Antibody Fv variants against a Legionellaceae YheU family protein

The target is a YheU family protein from Legionellaceae: MIEIDSSLLSKAHLDSLISQIIAQKAAYDGADKRGIDEKKQQLLQQIQQGLSVIVYDAKDHFYDVISAEEFQKSCP

The starting Fv, with each chain numbered sequentially and prefixed H: or L: (target residues have no prefix): VH: EVQLVQSGAEVKKPGASVKVSCKASGYILAFFPTHWVRQAPGQGLEWIGGILPVAGRRIYRRKFQGRVTMTADTSTSTVYMELSSLRSEDTAVYYCARFDHNGLSYWGQGTLVTVSS VL: DVQVTQSPSSLSASVGDRVTITCRSSQSLLSDRGRNPLSWYLHKPGKAPQLLIYEASKRASGVPDRFSGSGSGTDFTLTISSLQPEDFATYYCMQSLNDRLTFGQGTKVEIK

Predicted starting complex, target first:
Amino acid sequence: MIEIDSSLLSKAHLDSLISQIIAQKAAYDGADKRGIDEKKQQLLQQIQQGLSVIVYDAKDHFYDVISAEEFQKSCP
Amino acid sequence: EVQLVQSGAEVKKPGASVKVSCKASGYILAFFPTHWVRQAPGQGLEWIGGILPVAGRRIYRRKFQGRVTMTADTSTSTVYMELSSLRSEDTAVYYCARFDHNGLSYWGQGTLVTVSS
Amino acid sequence: DVQVTQSPSSLSASVGDRVTITCRSSQSLLSDRGRNPLSWYLHKPGKAPQLLIYEASKRASGVPDRFSGSGSGTDFTLTISSLQPEDFATYYCMQSLNDRLTFGQGTKVEIK
């Protein structure tokens, strides 16, 4: 897992990346998209608070948001 | 509309360098890996390397390590591949391609690089 | 390094034929998430390659249903159910595990 430094992204780019991550998860679940804005705000808040980080998975070629604790455990 | 437009054909002498550009439109370049693939005359497709700009990540095929450099200018939505110490066997058509969903979904038109003495 | 080998290297076929091309990986491509990062491309001289199949079995946008992919782990197959005149081309498989790409050597499909 590779950490993306969200503090180096513009607000527009950060918003766009989080929307892409949520859309990928919604397509996988087949879920109703009504909660997308709520989920986006939740993830943005967690990232701003340092509770979650944006990662890129080079094995499966996707972006995700995971907890900061989970990321630290996955580091060698 | 997603598009990748590459710079024009190049003719080089052995020992020189070449820098090929790949301008992306219709998407945010920084978020997608861009890979470079070449095909020499009578040969198959050969991967050279790739870049993921948002992560500052560059991966080169071992064969090209030390001779290739990939860079991105996200303000102009352009990726560059520079290949140095050119040899006649580097004569090929060079493609850039956007990676998504485990595939190279969009390709540039190709750039012919000819290396001749 | 992961290697992929295609079979056959070439074949001759007629319009309407069923064509099968195989790709074998030197190691399993099956990811921890149950995905196979293996894709198939069509390539004609003077044109850029075209993505046909990704994740072993999913058709890319605009690709006709006569193209299908199957397989998992080390063994993969591209099938063209009824060959059309525009399908005479060279076909490549590609593995993309861990952001490192490897193409097969190609399979040239020629008119009989």

All structures and binding changes here are computed predictions, not laboratory measurements.

Problem. How does the H:F99L, L:S96A mutant stack up on predicted binding against the baseline, initially the starting Fv?

Solution. Roughly level, so the baseline stays. Leucine at H:99 rests against H61 as phenylalanine does, suggesting that a ring is dispensable. L:96 hydrogen-bonds to H61 through its backbone, so the bond survives losing the serine hydroxyl.

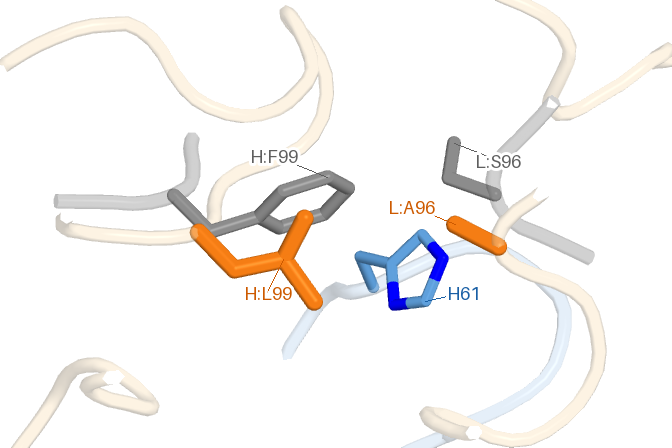
L:S96A and H:F99L beside H61, with old side chains gray, new ones orange and target residues blue. Here and below, any dashes link polar atoms that lie close in one sampled model; the text follows the consensus of the predictions, so the two can differ.

Problem. Weaker or stronger in prediction: the binder with L:S31L and L:R33Y?

Solution. Much weaker. In the baseline, L:S31 hydrogen-bonds to D60, while L:R33 lies against D60 and F62. The mutant cannot be placed reliably. Removing a small hydroxyl side chain and a positive charge beside an aspartate is plausibly costly, though the two effects cannot be separated.

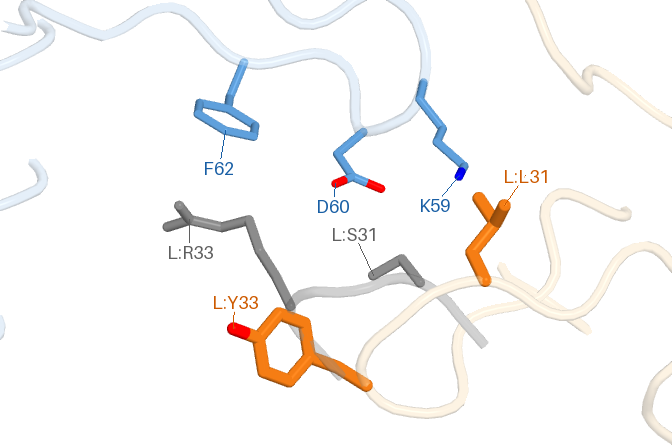
L:S31L and L:R33Y with K59, D60 and F62.

Problem. Do H:R57K and L:N98F help or hurt modelled binding?

Solution. Neither, and they are not kept. Lysine preserves arginine's contact with I2, probably because both have long hydrocarbon stems. Phenylalanine takes over asparagine's contact with K59, while neighbouring L:D99 loses its packing against A58.

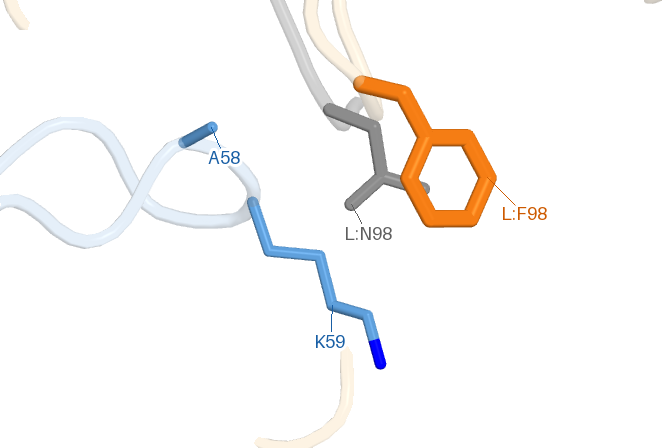
L:N98F with A58 and K59.

Problem. Claim: the H:R57M, L:D32S mutant is a better predicted binder than the baseline. Agree or disagree?

Solution. Disagree; it is predicted to bind worse. Beforehand, H:R57 touches I2 and L:D32 forms a salt bridge with K59. Serine cannot supply that charge, but the mutant's placement is too uncertain to establish the cause.

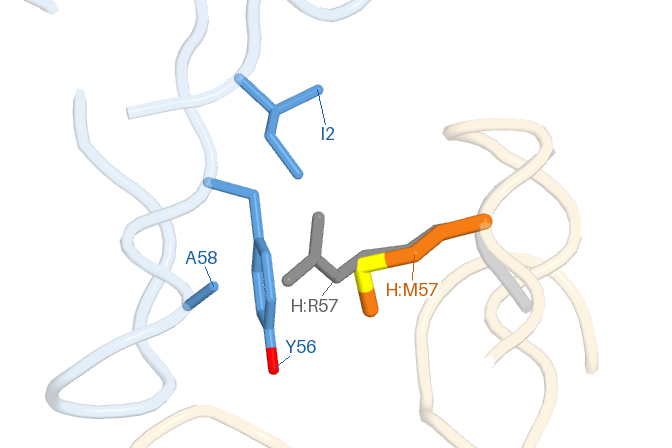
H:R57M with I2, Y56 and A58.

Problem. Is H:R57M together with H:F99N expected to strengthen binding?

Solution. No, the pair probably weakens it. Methionine keeps the I2 contact and adds Y56, whereas asparagine only grazes H61, where phenylalanine packs. Since leucine is tolerated at H:99, lost hydrophobic contact is a reasonable explanation, although H:R57M may contribute.

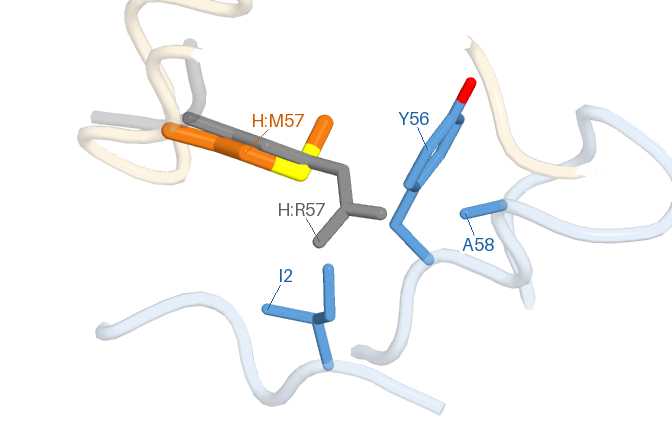
H:R57M beside I2, Y56 and A58.

Problem. How does the H:A55V, L:S31F mutant compare with the baseline on computed binding?

Solution. Far behind it. H:A55 originally just brushes I2 and I4, and L:S31 bonds to D60; the mutant has no dependable bound arrangement. Like leucine earlier, phenylalanine puts nonpolar bulk at L:31, which may suit the carboxylate poorly. The valine's share is unknown.

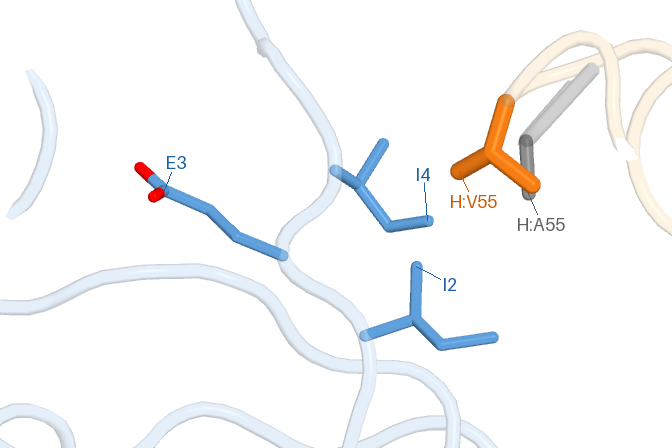
H:A55V with I2, E3 and I4.

Problem. Is the binder with H:I28L and L:D99R predicted to be weaker or stronger?

Solution. Weaker. In the baseline, H:I28 leans on H13, and L:D99 touches A58 and hydrogen-bonds to Y56 and H61. The new contacts are uncertain. Replacing a short hydrogen-bond acceptor with a long, positive donor seems more disruptive than exchanging isoleucine for its isomer.

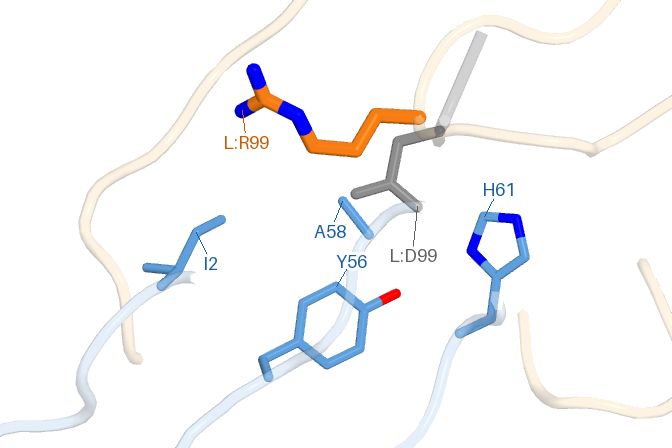
L:D99R, laid onto the earlier design's pose, with I2, Y56, A58 and H61.

Problem. Do H:F31L and H:A55K help or hurt predicted affinity?

Solution. They hurt greatly. H:F31 normally sits against helix residues H13 and L17, with its backbone bonded to Y63, while H:A55 skims I2 and I4. No trustworthy pose emerges for the mutant. Leucine may cover the helix less well, and lysine may crowd the isoleucines.

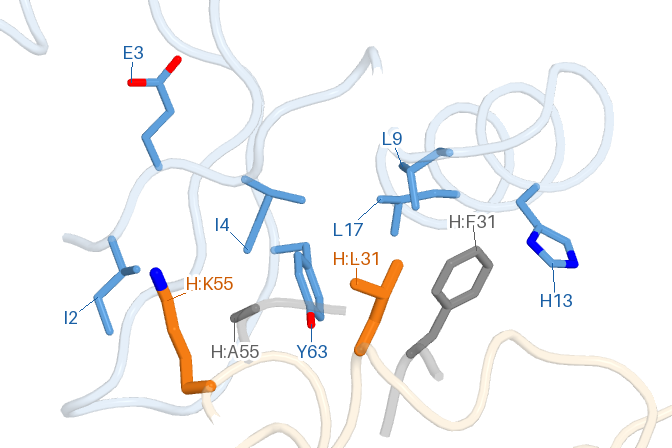
H:F31L and H:A55K with I2, I4, H13, L17 and Y63 among the residues drawn.

Problem. Claim: L:S31T with L:N98D improves on the baseline's modelled binding. Agree or disagree?

Solution. Agree, and this mutant becomes the baseline. Threonine retains serine's hydrogen bond to D60 and, with its extra methyl group, also packs against K59 and D60. L:98 goes from packing against K59 to lightly touching A58, K59 and H61, though its new negative charge may suit the lysine. The gain comes despite losing the L:D32 salt bridge to K59 and the L:D99 contact with A58. Neither substitution can be credited alone.

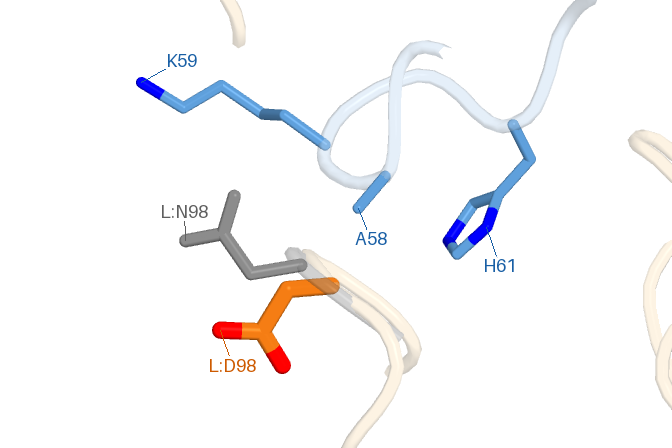
L:N98D with A58, K59 and H61.

Problem. Are L:S96K and L:L97D likely to strengthen predicted binding?

Solution. No, they probably weaken it sharply. L:96 trades its backbone bond to H61 for hydrogen bonds to the backbone of A58 and K59. L:97 loses its faint contact with those residues, and H:F31 loses a contact with S16. A long side chain at L:96 may shift how the target's loop is seated.

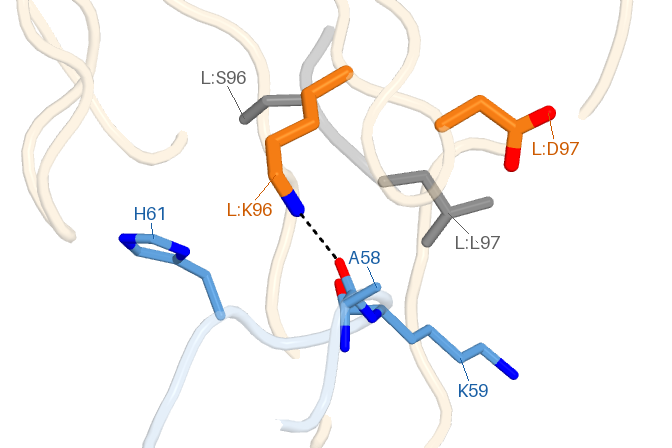
L:S96K and L:L97D with A58, K59 and H61.

Problem. Where does the H:R57K, L:S96G mutant stand against the baseline on predicted binding?

Solution. Behind it. H:57 still meets I2, and the L:96 backbone still bonds to H61. Elsewhere, L:D99 gains hydrogen bonds to Y56 and H61, while H:F31 leaves S16. These contacts do not readily explain the decline; glycine's flexibility is one possibility.

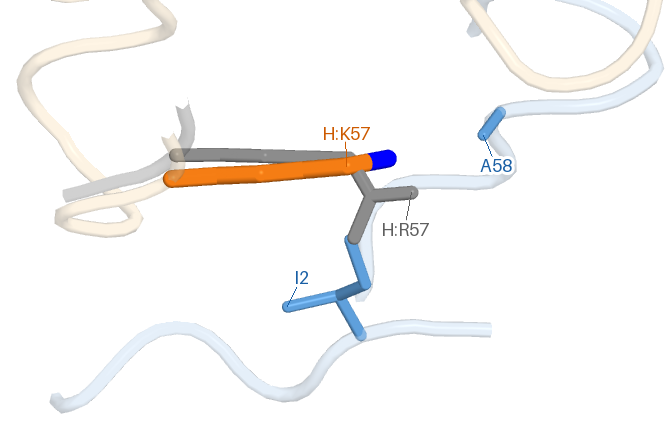
H:R57K with I2 and A58.

Problem. Weaker or stronger, as modelled: the binder with H:P33V and L:P37M?

Solution. Stronger, and both substitutions join the baseline. Valine, like proline, hardly reaches Y56. Methionine settles against D60, where L:P37 has no lasting contact. L:R33 also gains packing and a salt bridge with D57, and L:D98 pairs backbones with A58, although H:V54 loses contact with L9. Replacing the prolines may let the antibody loops fit more closely around residues D57 to D60.

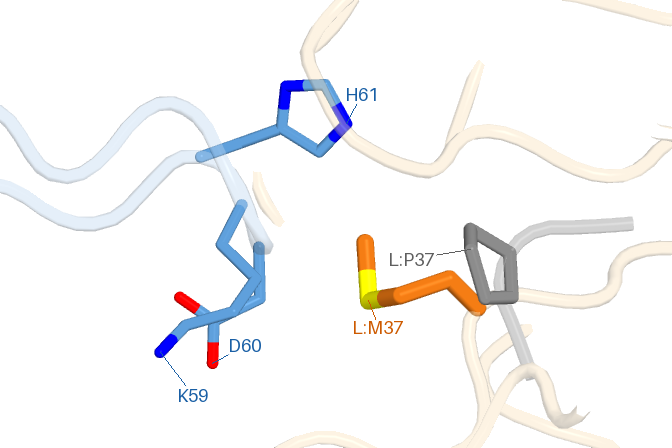
L:P37M with K59, D60 and H61.

Problem. Do H:V33P and H:V54L help or hurt computed binding?

Solution. They hurt. H:33 remains marginal to Y56, and leucine adds L9 to valine's contacts with I4 and Y63. L:R35 gains a salt bridge to D60 and L:D98 a backbone bond to H61, but L:T31 stops packing against K59 and L:R33 releases D57. Those losses may outweigh the gains, and either substitution could be responsible.

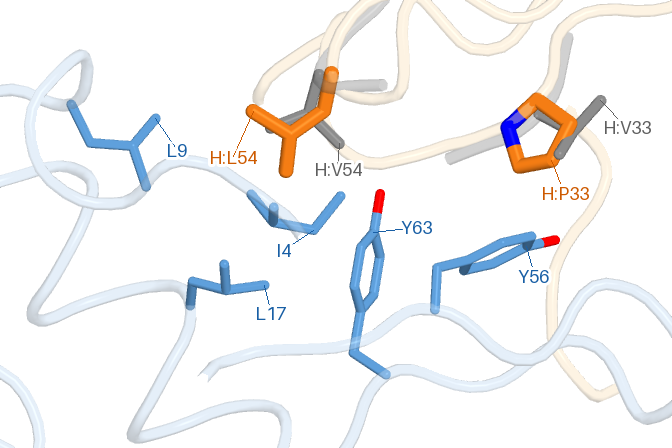
H:V54L and H:V33P with I4, L9, L17, Y56 and Y63.

Problem. Claim: the L:G34V, L:D99L mutant is expected to bind better than the baseline. Agree or disagree?

Solution. Disagree; its predicted binding is worse. L:34 makes no persistent contact either way. Leucine at L:99 keeps A58 but gives up aspartate's packing and hydrogen bonds with Y56 and H61. L:R33 also loses its salt bridges to D57 and D60, although L:R35 gains one to D60 and H:V54 reaches L9. Together with L:D99R, this suggests that L:99 favors a hydrogen-bond acceptor.

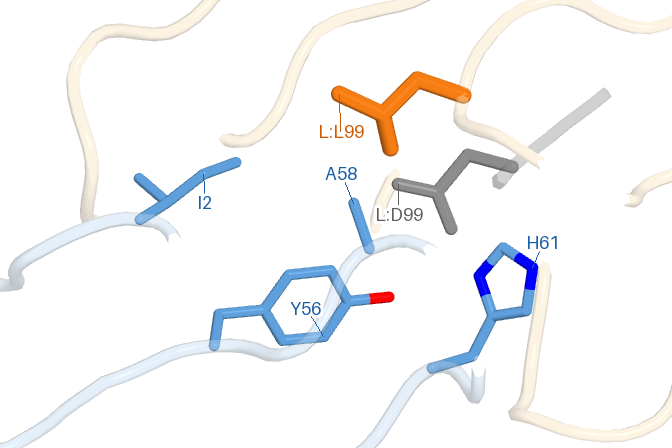
L:D99L with I2, Y56, A58 and H61.

Problem. Are H:F99T and L:R35Y likely to raise modelled affinity?

Solution. No, they probably lower it substantially. Threonine loses phenylalanine's hold on H61. Tyrosine lies against Y28 and F62, abandoning arginine's packing against D60 and bond to its backbone. Contacts from L:T31 to K59, L:R33 to D57 and L:D98 to A58 also go, suggesting a looser grip on the whole loop.

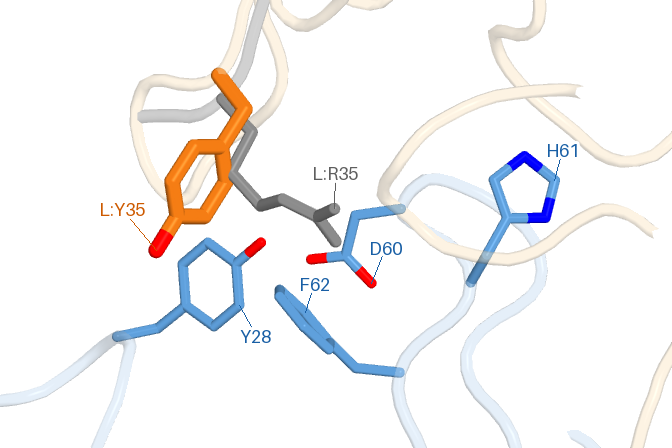
L:R35Y with Y28, D60, H61 and F62.

Problem. How does the H:A30I, L:D32H mutant measure up to the baseline on predicted binding?

Solution. Ahead of it, so both substitutions are kept. H:30 moves from grazing Y63 to grazing L9 and H13. L:D32, whose salt bridge to K59 is present again in this baseline, becomes a histidine that only brushes D57. Such light contacts leave the gain largely unexplained, though removing a negative charge near D57 and D60 might help.

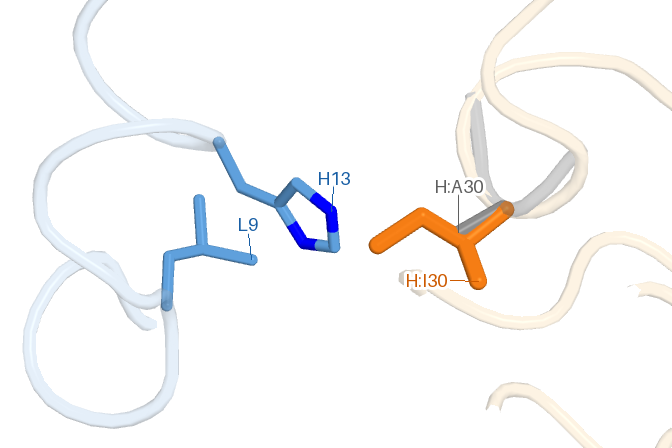
H:A30I with L9 and H13.

This mutant is the best overall, with a confidently modelled interface and far better predicted binding than the start. It carries H:A30I, H:P33V, L:S31T, L:D32H, L:P37M and L:N98D.

Its sequence: VH: EVQLVQSGAEVKKPGASVKVSCKASGYILIFFVTHWVRQAPGQGLEWIGGILPVAGRRIYRRKFQGRVTMTADTSTSTVYMELSSLRSEDTAVYYCARFDHNGLSYWGQGTLVTVSS VL: DVQVTQSPSSLSASVGDRVTITCRSSQSLLTHRGRNMLSWYLHKPGKAPQLLIYEASKRASGVPDRFSGSGSGTDFTLTISSLQPEDFATYYCMQSLDDRLTFGQGTKVEIK

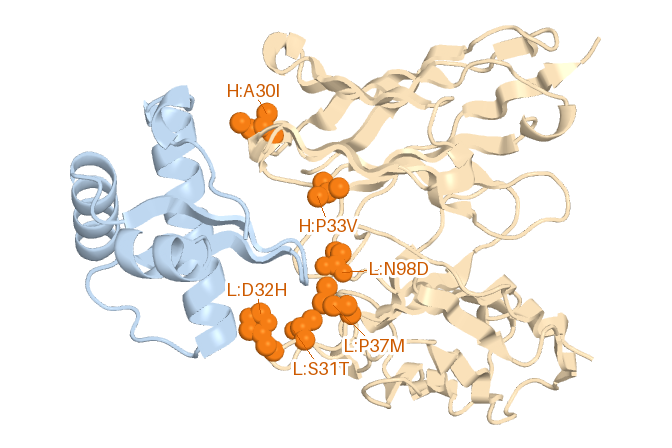
The final complex, with the target pale blue, the binder pale orange and side chains that differ from the start as orange spheres.

The predictions favor a binder that encloses the target's stretch from Y56 to Y63. Around D60, that means a small hydroxyl side chain at L:31, methionine packing at L:37, and arginines at L:33 and L:35, with L:R33 bridging both D57 and D60. Aspartate at L:98 pairs backbones with A58 and K59, and aspartate at L:99 hydrogen-bonds to Y56. H61 appears to prefer phenylalanine or leucine at H:99, with serine or alanine at L:96.

The rest of the modelled interface is mainly nonpolar packing: H:I28 and aromatic H:F31 on the helix, H:L52 on Y56, H:V54 on I4 and Y63, and the long H:R57 on I2. Because substitutions come in pairs, each preference is an inference. Within that limit, the predictions favor avoiding bulky hydrophobes at L:31, small polar residues at H:99, larger residues at H:55, lysine or glycine at L:96, and the loss of H:F31, L:R33, L:R35 or L:D99.